Biochemist: The target is a RelE/ParE family toxin from a Treponema type II toxin-antitoxin system, possibly just one domain of it: MDFSVSISNQAEEDLADIYSFILNEYKSQINAYAVLGRLYTEINNLSFMADGYHLYPNEPWYSRGLRYFSINDYSIFYIIKDVEDRKEARVTHVTNGKRDLDRFLSDMKID

The starting binder is a nanobody: QVQLVESGGGLVQPGRSLRLSCAASGYTLSYQQRAWYRQAPGKQRELVASIIGIGITLYADSVKGRFTISRDNGKNTVYLQMNSLKPEDTAVYYCNVNINSYWGQGTQVTVSS

Where do they meet?

Structural biologist: On a mostly helical face of the target. Numbering each chain sequentially, the binder's CDR1 lies against target I7, Y33, Y40 and N44, while CDR2 meets target E12, Y19, Q29, Y33, L36 and Y40. All these structures and binding changes are computed predictions, not observations.

Biochemist: Starting in the binder's CDR2, is T57S+L58N predicted to bind less or more avidly than the starting design?

Structural biologist: Less avidly. Originally, the T57 backbone hydrogen-bonds to target Q29, and L58 rests against target Q29 and Y33. The mutant has no reliable pose. Polar asparagine may replace leucine poorly, but the substitutions cannot be separated.

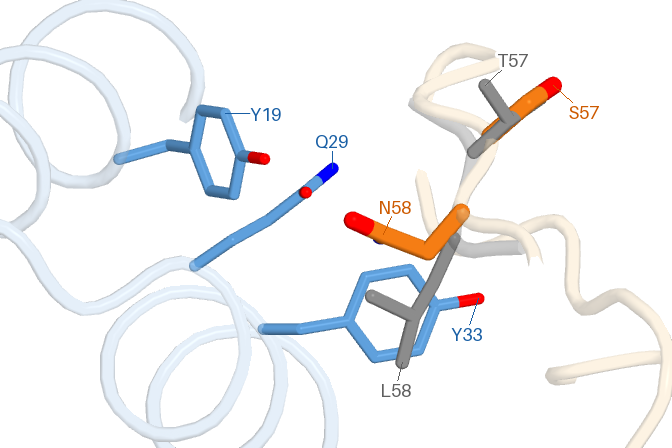
T57S+L58N laid onto the earlier pose near target Y19, Q29 and Y33, with old side chains gray, new ones orange and target residues blue. Each close-up shows one of several predicted models, with close polar atoms joined by dashes; only those that persist from model to model count as bonds in the text.

Biochemist: Where does S50A, also in CDR2, land?

Structural biologist: On par, by prediction. Alanine still touches target Y33 but loses serine's hydrogen bond to it. The pose shifts: binder I56 and T57 lose contacts, while binder Y31 and Q33 gain hydrogen bonds to target N44 and the Y33 backbone, respectively. These changes may cancel out.

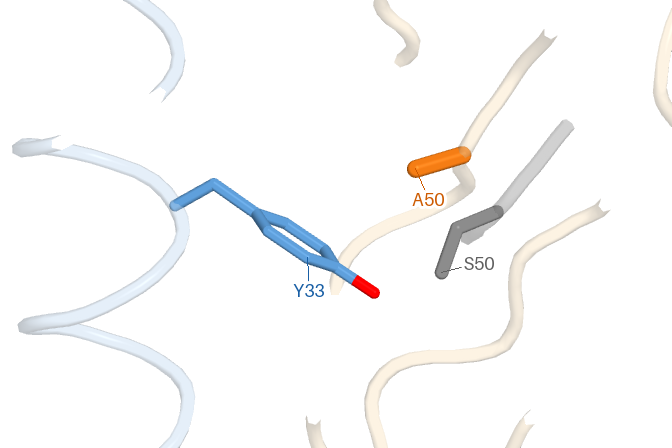
S50A beside target Y33.

Biochemist: Is S50T expected to bind more tightly than the current lead, still the starting design?

Structural biologist: No, less tightly. Threonine retains a hydroxyl that could bond to target Y33, yet its placement is uncertain. Since alanine is tolerated, I suspect the added methyl branch lacks room.

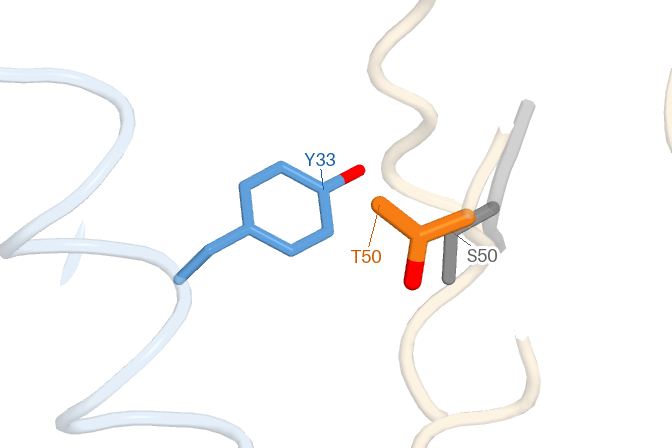
S50T beside target Y33.

Biochemist: Does modelled binding fall or rise with G53M in CDR2?

Structural biologist: It stays about level, so the current lead stands. Glycine only grazes target Y40, whereas methionine lies against it. The binder's S50 backbone gains a hydrogen bond to target Y33, but its I54 loses target E12, perhaps offsetting the gains.

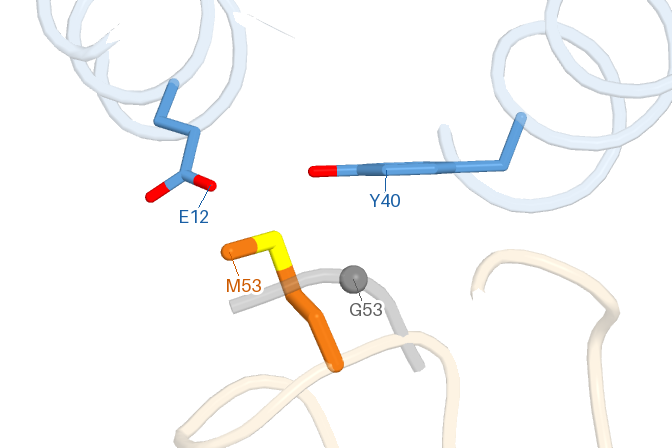
G53M with target E12 and Y40.

Biochemist: Where does Y31K+G53N, spanning CDR1 and CDR2, fall?

Structural biologist: Below the current lead in predicted binding. Binder Y31 normally leans on target I7 and Y40, with G53 just reaching Y40. Charged lysine and polar asparagine may suit that patch poorly, but without a dependable pose I cannot single out either.

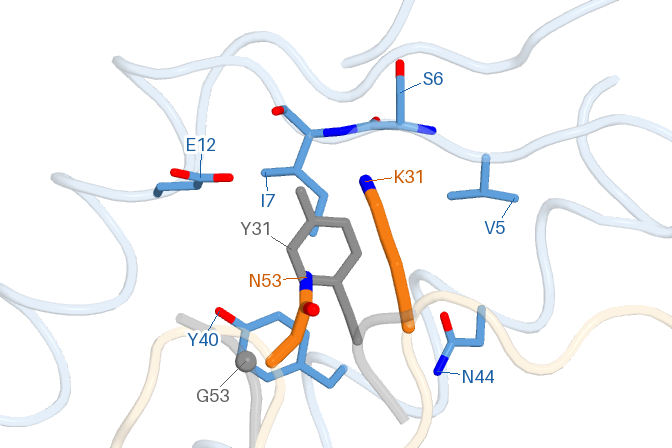
Y31K+G53N laid onto the earlier pose near target I7, E12, Y40 and N44.

Biochemist: Does L29I in CDR1 tighten predicted binding?

Structural biologist: No, it is about as tight, and is not kept. Isoleucine touches target N44 as leucine does, so the different branching seems to matter little here.

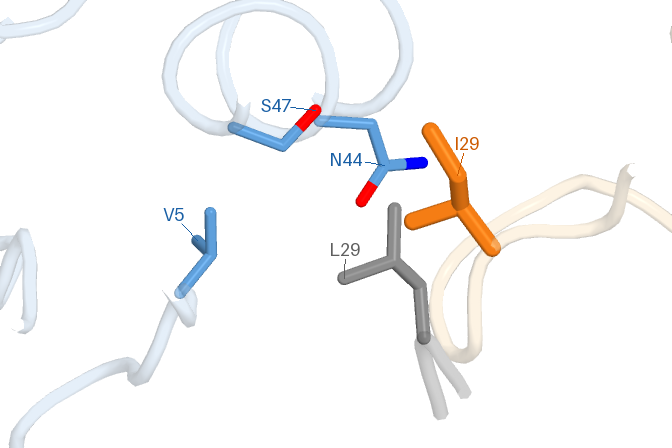
L29I near target V5, N44 and S47.

Biochemist: Is the neighbouring T28I expected to bind less or more avidly?

Structural biologist: More avidly, and it becomes the current lead. Neither threonine nor isoleucine makes a steady target contact at this CDR1 position. Binder I99 in CDR3 newly meets target G37, so the effect may be indirect; the local contacts do not explain it.

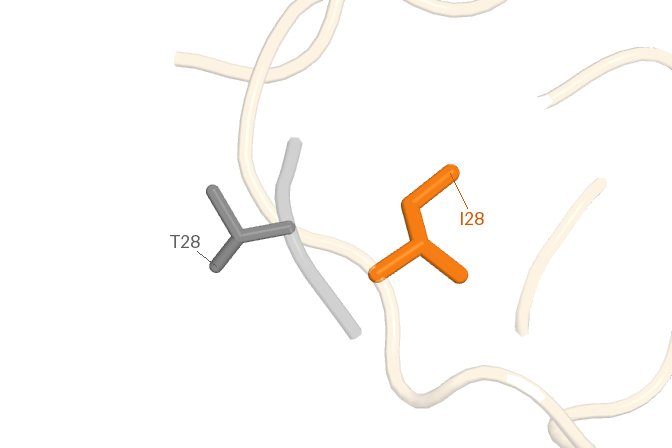
T28I, with no target residue close enough to be drawn.

Biochemist: With T28I carried forward, where does Q33P in CDR1 land?

Structural biologist: Below the current lead, as modelled. The binder's glutamine only brushes target Y33. Proline meets target Y40, and binder I99 reaches Y33, but binder S50 and I51 lose their hydrogen bonds to Y33, and I52 loses Y40. The rigid proline may unseat CDR2.

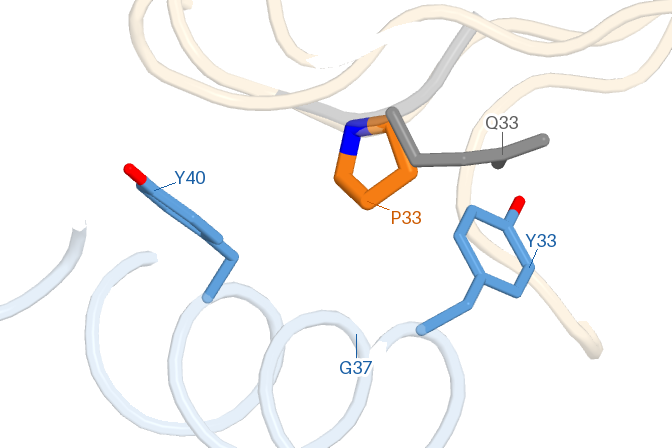
Q33P with target Y33, G37 and Y40.

Biochemist: Is L58S predicted to bind more tightly than the current lead?

Structural biologist: No, far less tightly, and no trustworthy pose emerges. Leucine covers target Q29 and Y33, and serine is probably too small and polar to do that job.

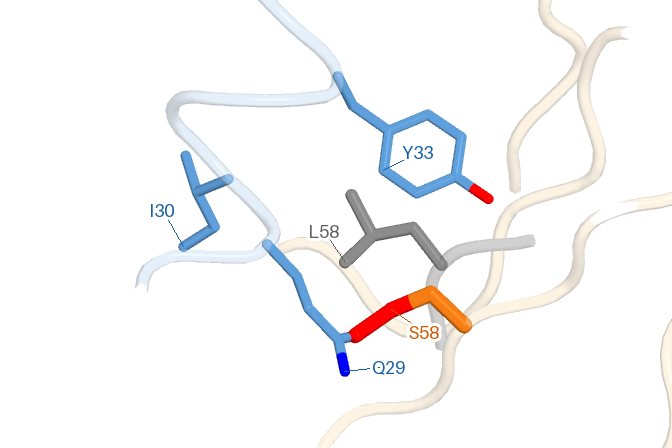
L58S near target Q29, I30 and Y33.

Biochemist: Is computed binding weaker or stronger with G53L?

Structural biologist: Weaker. Glycine skims target E12 and Y40; leucine only skims Y40, although binder Q33 settles against target Y33. Methionine was tolerated earlier, so size alone is an unlikely cause. Leucine's branched shape may fit less well.

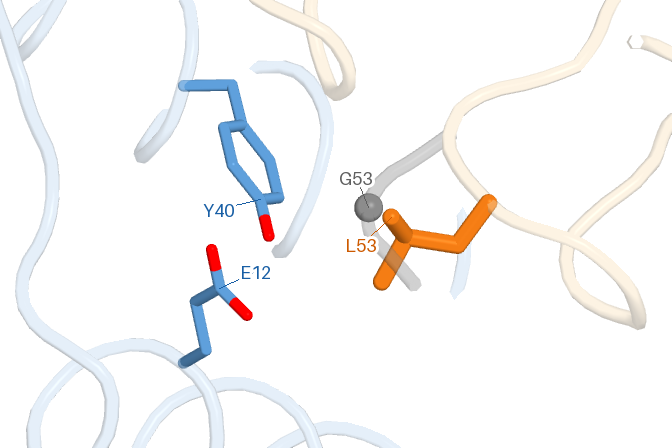
G53L with target E12 and Y40.

Biochemist: Where does the prediction put T57M+L58I?

Structural biologist: Far below the current lead. The original pair holds target Q29 through a backbone hydrogen bond and covers target Y33. This mutant cannot be placed with confidence, so I cannot tell which contact suffers.

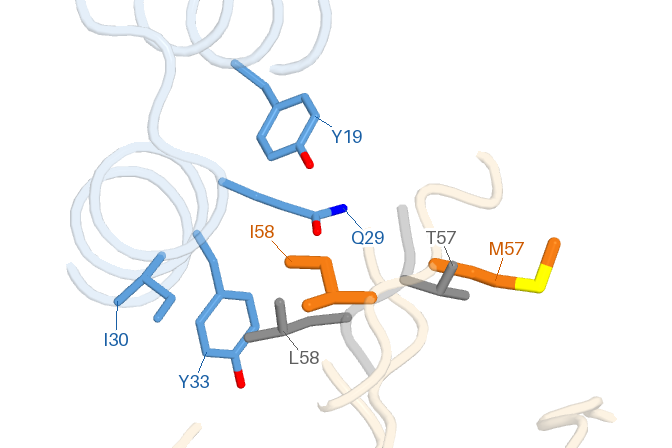
T57M+L58I near target Y19, Q29, I30 and Y33.

Biochemist: And is T57S+L58I expected to bind more tightly than the current lead?

Structural biologist: No, about as tightly, so it is not kept. Isoleucine preserves the contacts with target Q29 and Y33. Serine has only a faint contact with Q29 in place of the hydrogen bond, and binder Q33 gains target Y33. This differs from the previous mutant only at position 57, which implicates methionine there, perhaps through its bulk.

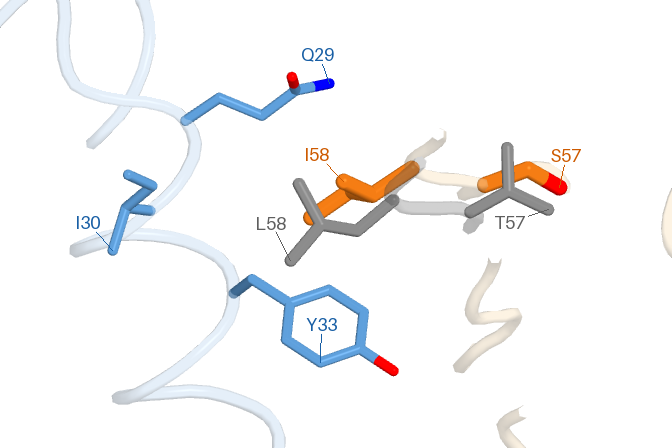
T57S+L58I with target Q29, I30 and Y33.

Biochemist: Does L29I+G53S bind less or more avidly in the model?

Structural biologist: Far less avidly, with no convincing pose. In the current lead, binder L29 nestles against target V5, I7 and N44, and G53 lightly touches target E12 and Y40. L29I alone was neutral, which casts suspicion on serine, but that was before T28I, when L29 met only N44.

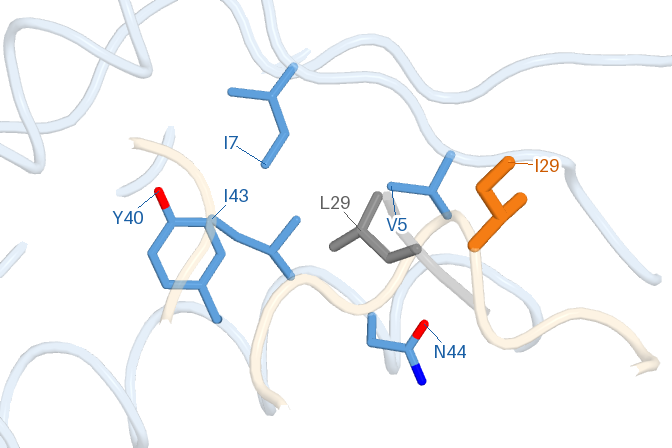
L29I from L29I+G53S, laid onto the earlier pose near target V5, I7, Y40 and N44.

Biochemist: Where does L29V+L58Y land?

Structural biologist: Below the current lead in expected binding. The shorter valine keeps target N44 but loses V5 and I7. Tyrosine adds target I30 to Q29 and Y33, yet the binder's I51 backbone loses its hydrogen bond to Y33. Either substitution could be responsible.

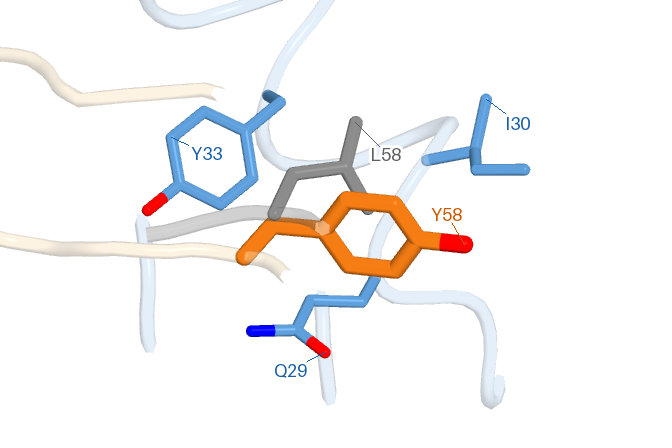
L58Y from L29V+L58Y, with target Q29, I30 and Y33.

Biochemist: Is Y31S in CDR1 predicted to bind more tightly?

Structural biologist: Yes, more tightly, and it becomes the current lead. The tyrosine now sits against target E12 and Y40. Serine keeps the Y40 contact and hydrogen-bonds to E12. A small hydroxyl-bearing side chain plausibly suits that carboxylate better than a bulky ring does.

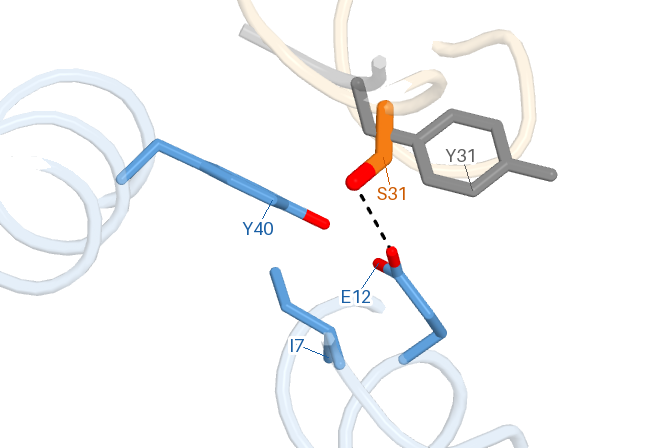
Y31S with target I7, E12 and Y40.

Biochemist: With T28I+Y31S in place, does Q33P weaken or strengthen predicted binding?

Structural biologist: It weakens it greatly. Where glutamine hardly reaches target Y33, proline presses on target Y33, L36 and Y40. The pose shifts, bringing binder A35, L47 and I52 against target Y33, I30 and Y19, respectively. But binder S50 and I51 again lose their hydrogen bonds to Y33, and I54 leaves target A16. Extra contact apparently cannot compensate for displacing CDR2.

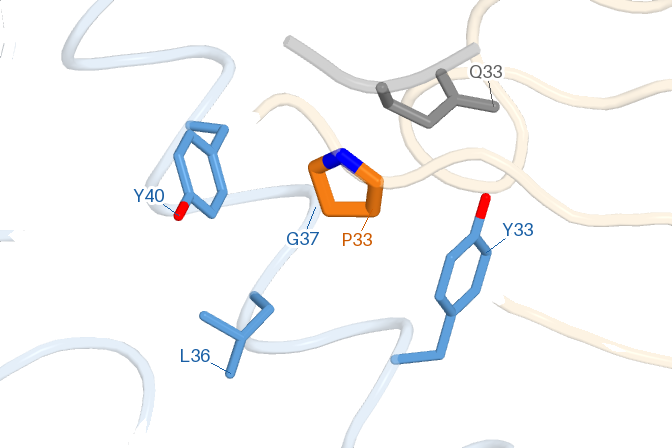
Q33P with target Y33, L36, G37 and Y40.

Biochemist: Where does L58F stand against the current lead?

Structural biologist: Far below it, by prediction. Phenylalanine meets target Q29 and Y33 just as leucine does, and the binder's L29 backbone even gains a hydrogen bond to target N44. The contacts do not account for the drop, though the ring may fit awkwardly.

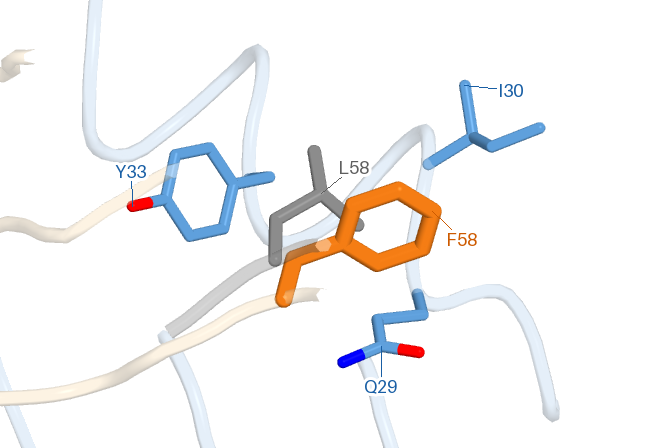
L58F with target Q29, I30 and Y33.

Biochemist: On this background, is L58S expected to bind more tightly?

Structural biologist: No, far less tightly. Serine loses target Y33 and scarcely reaches Q29. Binder I51 also loses its backbone hydrogen bond to Y33, I56 comes off that residue, and I54 leaves target A16. This suggests leucine helps seat the whole of CDR2.

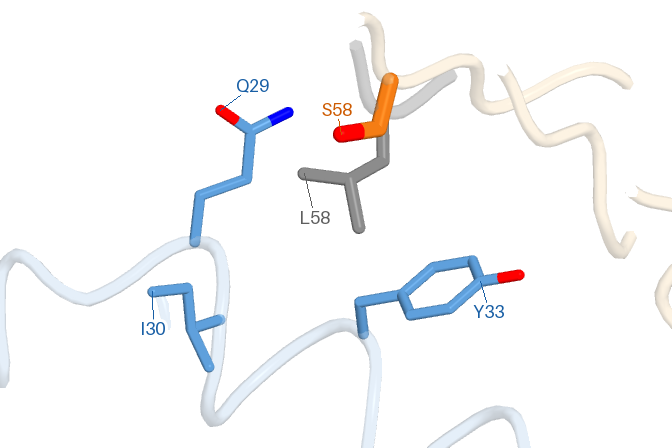
L58S with target Q29, I30 and Y33.

Biochemist: In CDR3, is I99E+S101R predicted to bind less or more avidly?

Structural biologist: More avidly, so both substitutions are kept. Neither original residue holds a steady target contact in the current lead. Glutamate lies against target G37 and hydrogen-bonds to target T41, while arginine just reaches target N44 and N45. The new hydrogen bond is a plausible reason, but no mutant isolates either substitution.

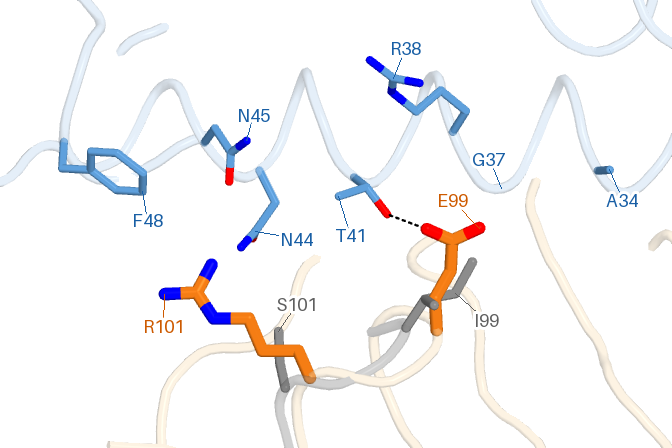
I99E+S101R near target G37, T41, N44 and N45.

Biochemist: Which design is best overall?

Structural biologist: T28I+Y31S+I99E+S101R, with a confidently modelled interface and far better predicted binding than the start. Its sequence is: QVQLVESGGGLVQPGRSLRLSCAASGYILSSQQRAWYRQAPGKQRELVASIIGIGITLYADSVKGRFTISRDNGKNTVYLQMNSLKPEDTAVYYCNVNENRYWGQGTQVTVSS

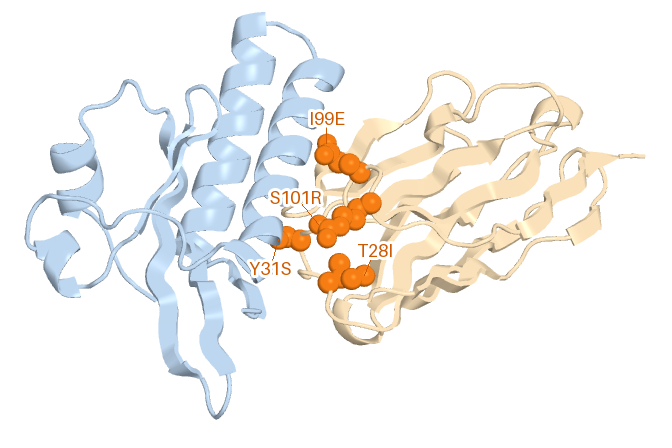
The final complex, with the target pale blue, the binder pale orange and side chains that differ from the start as orange spheres.

Biochemist: So what does this target want from a binder?

Structural biologist: The predictions favor a CDR2 seated around target Y33. Binder S50, I51 and I52 hydrogen-bond to it, while the nonpolar I52, I54 and I56 cover target A16, Y19, Y33, L36 and Y40 between them. Position 50 should stay small, and glycine serves well at 53. Position 57, beside target Q29, suits threonine or serine, and 58 needs a medium aliphatic side chain, leucine or possibly isoleucine.

In CDR1, they favor isoleucine at 28, for unclear reasons, leucine at 29 against target V5, I7 and N44, and serine at 31 bonding to target E12. Binder Y27 and Q32 add hydrogen bonds to the target backbone at V5 and Y40. In CDR3, they favor E99 together with R101, with N98 and E99 bonding to target T41.

In the binder, they argue against proline at 33, threonine at 50, leucine at 53, methionine at 57, and serine or an aromatic ring at 58. Added contact is not favored when it costs the hydrogen bonds between CDR2 and target Y33.